Student: The target is Cia2 from Giardia: MAPHAPYTAGPFFNRGRPEDYEPITPEEVFDIIRSVRDPEHMNMTLEDLRVVNLNDITVMDEQGLVRVVYTPTTPTCSLGSIIGLSLKIKLDRCLPRRFCSVVYCKDGTHENAISLNKQINDKERALAALTNKNIASVVNTAIRI

The starting minibinder is: SEYRKLRLETYNKMSQNWDEIMALLKEGRYDELIERYGFSEEEVDIILDKYEDDPEGYFRYLQ

All structures and binding outcomes here are computed, and none are measured.

In the binder, Q16 grazes the target's R144 and I145, E42 grazes its R17, and Y30 has no steady partner. How would Q16->V + Y30->F + E42->I change engagement?

Tutor: It is predicted to weaken engagement greatly, leaving no reliable pose. Every change removes polarity, but their effects can't be separated. The starting design remains the baseline.

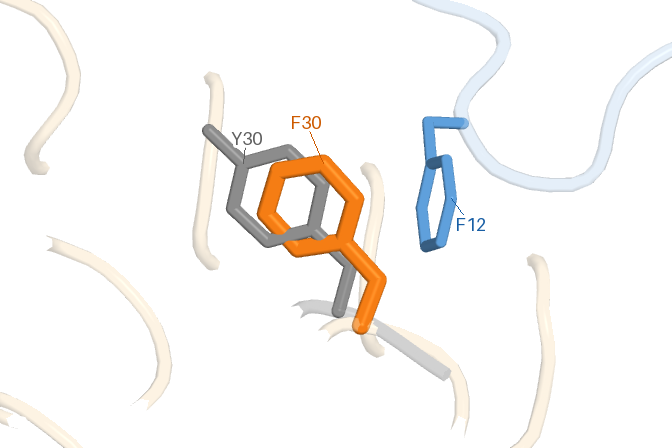
Y30->F near the target's F12, overlaid on the baseline pose, with old side chains gray, new ones orange and target residues blue. Here and below, any dashes link polar atoms that lie close in one sampled model; the text counts only contacts that most of the models share.

Student: What would you expect from W18->E + V44->M + D49->Y? W18 rests on the target's R93, V44 makes no lasting contact, and D49 sits near the like-charged D20 while its backbone hydrogen-bonds to R97.

Tutor: Much weaker binding is predicted. The mutant finds no dependable placement, perhaps partly because R93 loses its aromatic partner.

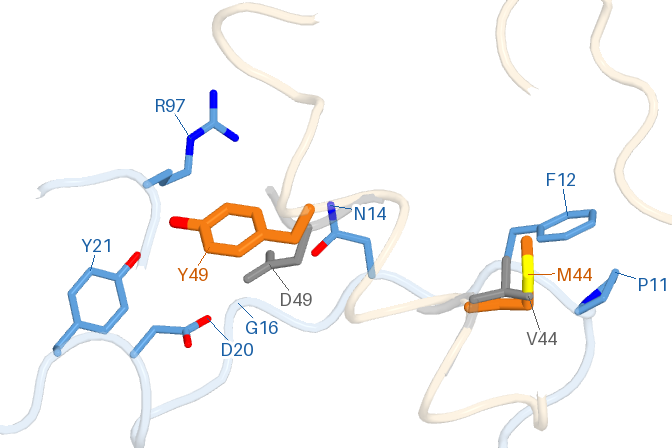
D49->Y and V44->M overlaid near the target's F12, D20 and R97.

Student: The binder's R7 forms a salt bridge with D20 and touches P96, D45 touches F13, and R60's backbone bonds to D92. Is R7->H + D45->Y + R60->E a gain in affinity?

Tutor: No, predicted affinity falls. Y45 still touches F13, but H7 and E60 lack steady partners, and the binder shifts, losing contact with I32, I145 and I89. The broken salt bridge may contribute.

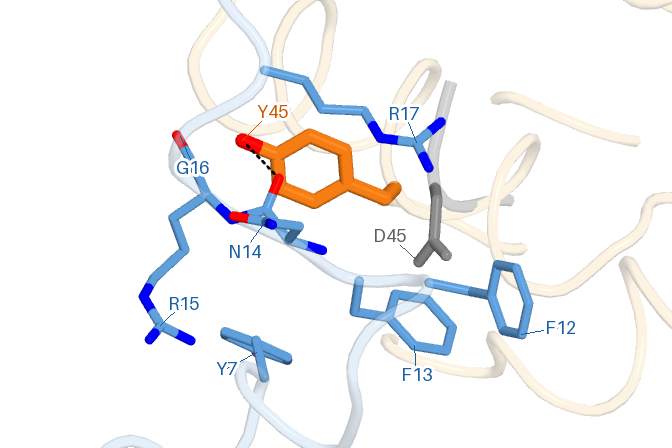
D45->Y beside the target's F12, F13 and R17.

Student: Y3, in the binder's first helix, lies against the target's R17 and E19. Which way does Y3->R move binding?

Tutor: Sharply downward in the prediction, with no convincing pose. A positive side chain here probably repels R17.

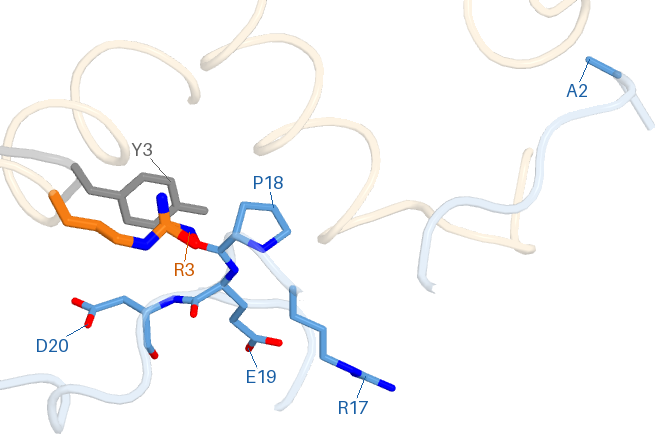
Y3->R near the target's R17, E19 and D20.

Student: The binder's last residue, Q63, brushes N121, D122 and K123. Is the effect of Q63->S positive, negative or null?

Tutor: Negative, as modelled. S63 holds no steady contact and the binder shifts, with its S1 gaining a hydrogen bond to E22. Such light original contacts don't explain the loss.

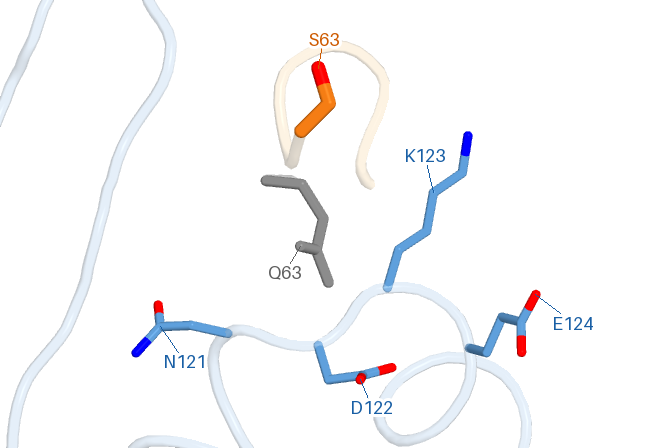
Q63->S near the target's N121, D122 and K123.

Student: The binder's Y11 sits on C94, N12 hydrogen-bonds to K90 and touches I145, and Y58 contacts I89 and L130. How would Y11->Q + N12->L + Y58->F alter engagement?

Tutor: Predicted engagement is far weaker, and the placement becomes uncertain. Losing either the ring over C94 or the bond to K90 could matter.

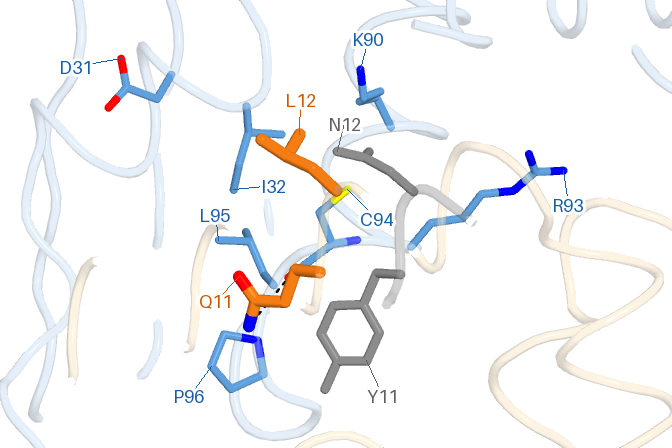
Y11->Q and N12->L near the target's K90 and C94.

Student: What should N12->D + D45->E + Y61->F do? N12 meets K90 and I145, D45 meets F13, and Y61 bonds to the target's R97 backbone while touching F99 and C100.

Tutor: It is expected to weaken binding severely, and no trustworthy pose emerges. Phenylalanine lacks tyrosine's hydrogen-bonding hydroxyl, though that change isn't isolated.

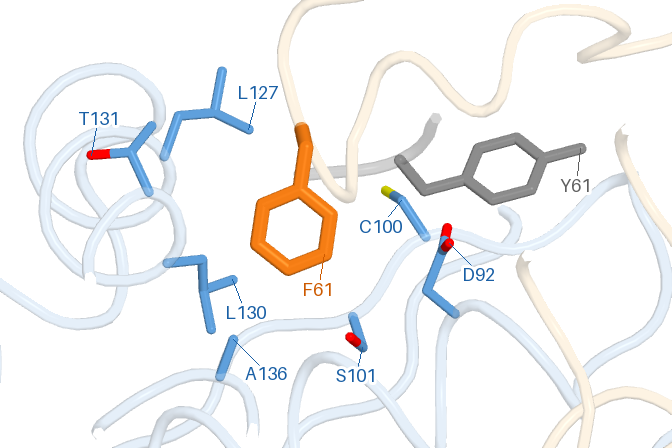
Y61->F overlaid near the target's D92, C100 and L127.

Student: K50, in the binder's fourth helix, hydrogen-bonds to the target backbone at D92, R93 and L95, and leans on R97. Does K50->R raise affinity?

Tutor: No, computed affinity drops steeply and the pose becomes unreliable. The charge is preserved, so shape is the likely issue: lysine's compact tip can nestle among backbone carbonyls where arginine's broad, flat group may not fit.

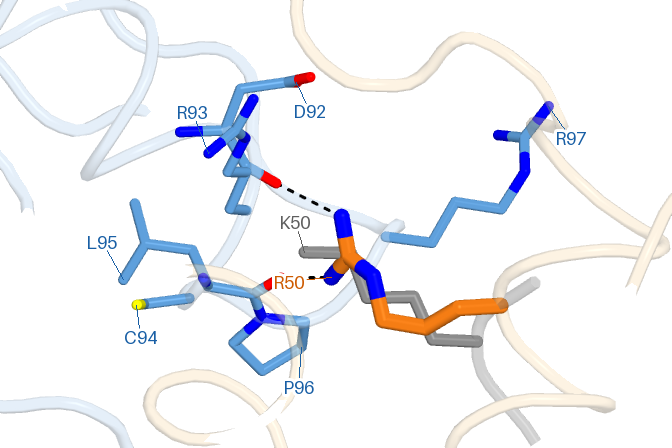
K50->R beside the target's D92, R93 and L95.

Student: The binder's S1 has no stable partner, Y3 lies on R17 and E19, and Q63 skims the region around D122. In which direction does S1->V + Y3->W + Q63->E take binding?

Tutor: Downward, by prediction, without a settled pose. Tryptophan adds bulk among charged neighbours, but any of these changes could be responsible.

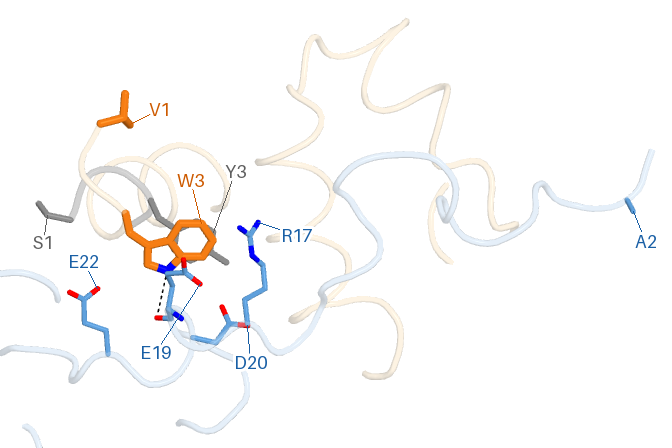
Y3->W and S1->V near the target's R17, E19 and E22.

Student: With Y3 still against R17 and E19, is Y3->D positive, negative or null for affinity?

Tutor: Positive, in the prediction. D3 forms a salt bridge with R17. The binder's S1 gains hydrogen bonds to E22, its L8 trades I32 for E28, and its N12 loosens from I145. Complementing R17's charge is the likely benefit, consistent with arginine faring badly here. This mutant becomes the baseline.

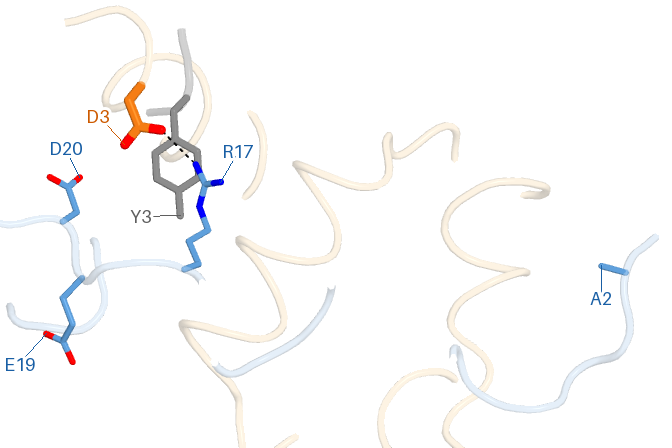
Y3->D near the target's R17, E19 and D20.

Student: In this baseline, the binder's E41 only grazes the target's Y7. How would E41->Q affect engagement?

Tutor: It is expected to weaken engagement greatly, with no credible pose. The change removes a charge, but that faint contact doesn't account for the result.

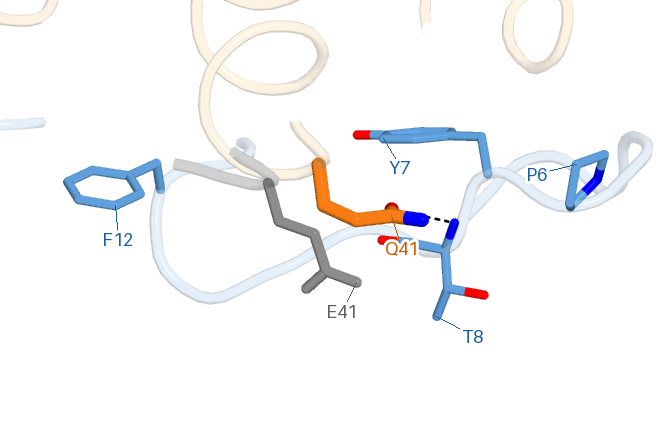
E41->Q near the target's Y7 and F12.

Student: The binder's S1 now bonds to E22. Its R4 forms salt bridges with D20 and E28 and bonds to the E22 and P23 backbone, while R7 sits near the like-charged R17. What would you expect of S1->V + R4->S + R7->I?

Tutor: The prediction is far weaker binding, with the placement in doubt. Serine can't match R4's reach or charge at this acidic patch, a plausible cause, although the other changes may contribute.

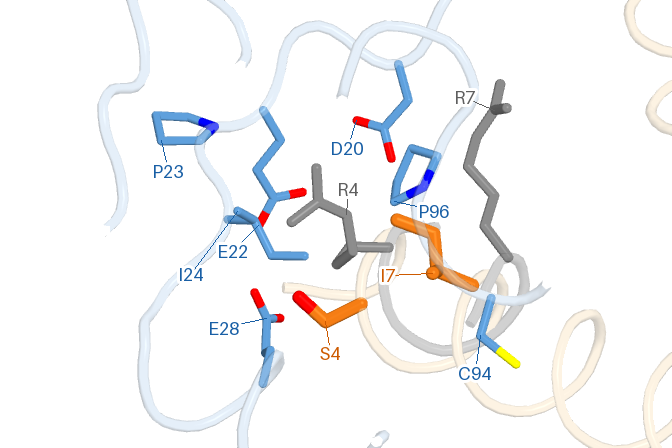
R4->S and R7->I overlaid near the target's D20, E22 and E28.

Student: The binder's L48 has no regular partner, K50 bonds to the backbone of D92, R93 and L95, and Y51 to that of R93. Does L48->K + K50->E + Y51->Q improve affinity?

Tutor: No, modelled affinity falls heavily and no firm pose remains. Glutamate can't donate hydrogen bonds to carbonyls, which fits a need for lysine at 50 without isolating it.

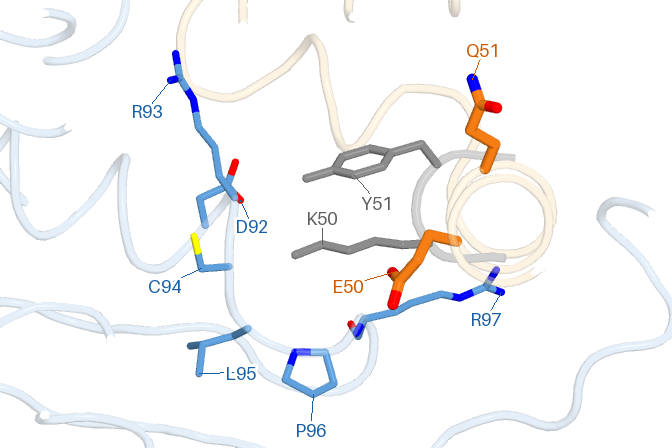
K50->E and Y51->Q overlaid near the target's D92, R93 and L95.

Student: I34, in the binder's third helix, rests on the target's Y7. Which way does binding go with I34->Y?

Tutor: Far downward, as computed. Y34 has no steady contact and the binder shifts. Its Y30 leaves Y7, its Y61 leaves K88 and A126, and D3 approaches the like-charged E19. The larger ring may not fit where isoleucine did.

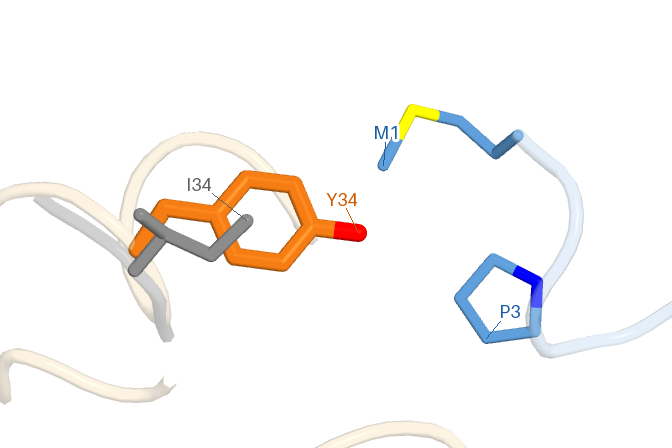
I34->Y near the target's M1 and P3, with the old binder overlaid on the new pose.

Student: The binder's D45 lies against F12 and F13, while E42 and L48 make no lasting contact. Is E42->F + D45->E + L48->K positive, negative or null?

Tutor: Strongly negative in the prediction, with no dependable pose. The contacts offer no clear explanation.

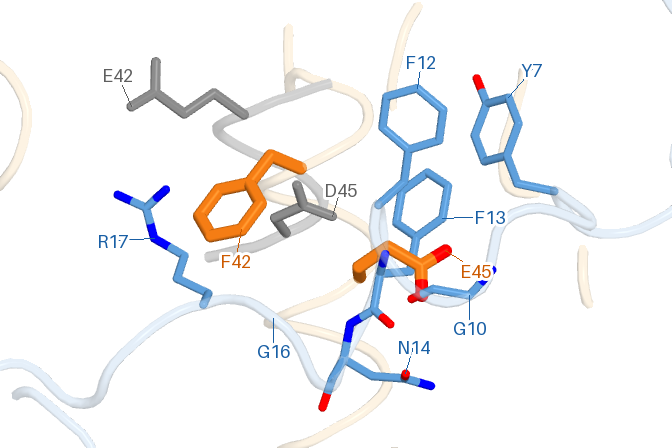
E42->F and D45->E overlaid near the target's F12, F13 and R17.

Student: The binder's N12 now only brushes K90, C94 and I145, D49's backbone bonds to R97, and Q63 grazes C100. How would N12->M + D49->E + Q63->T change engagement?

Tutor: It is predicted to strengthen engagement. M12 nestles against I32, K90 and C94, and E49 reaches F13 while keeping the R97 bond. T63 has no steady partner. The binder's S15 leaves R93 and, with Q16, bonds to the target backbone around R144, while Y61 loses A126. Longer side chains at 12 and 49 plausibly fill space better, but neither can take sole credit. This is the new baseline.

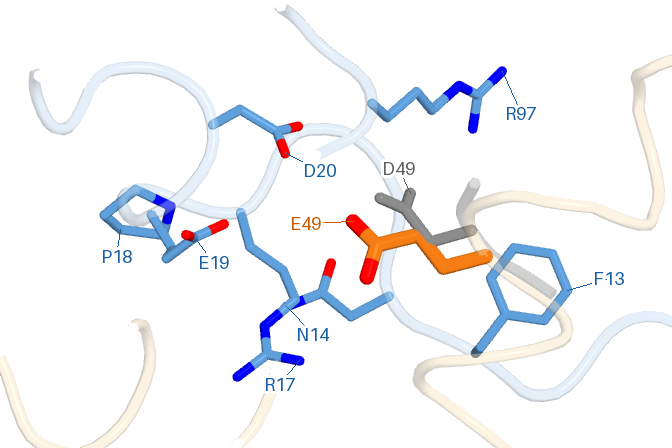
D49->E near the target's F13, D20 and R97.

Student: The binder's Y11 covers C94 and L95, D45 touches F12 and F13, and D53 forms a salt bridge with R97. What would you expect from Y11->I + D45->E + D53->N?

Tutor: Predicted binding is much weaker, with no reliable placement. Losing the ring or the salt bridge could explain it. D45->E recurs in poorly faring mutants, but never alone.

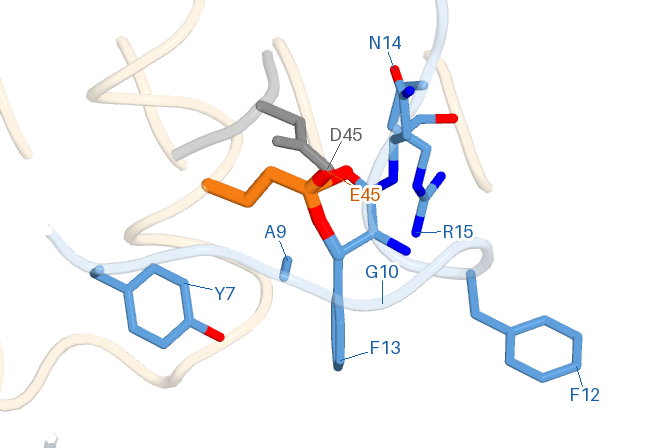
D45->E near the target's Y7, F12 and F13.

Student: Which design is best overall, and what does this target want?

Tutor: The best carries Y3->D + N12->M + D49->E + Q63->T, and is predicted to bind far better than the start, with a confidently modelled interface: SEDRKLRLETYMKMSQNWDEIMALLKEGRYDELIERYGFSEEEVDIILEKYEDDPEGYFRYLT

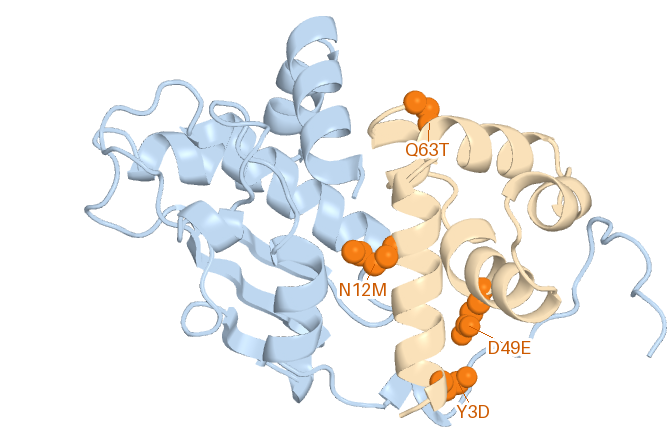
The final complex, target pale blue and binder pale orange, with changed side chains as orange spheres.

Tutor: The predictions favor a short acidic residue at binder position 3, facing the target's R17, and lysine at 50, bonding to the backbone of D92, R93 and L95. Single changes support both.

Less directly, they favor arginine at 4 for the acidic patch around E28, tyrosine at 11 and methionine at 12 around C94, and tryptophan at 18 and tyrosine at 51 against R93. Aspartate at 45 and glutamate at 49 suit the surface by F13, and aspartate at 53 pairs with R97.

They disfavor a positive charge at 3, tyrosine at 34, glutamine at 41 and arginine at 50, so even conservative changes need caution here.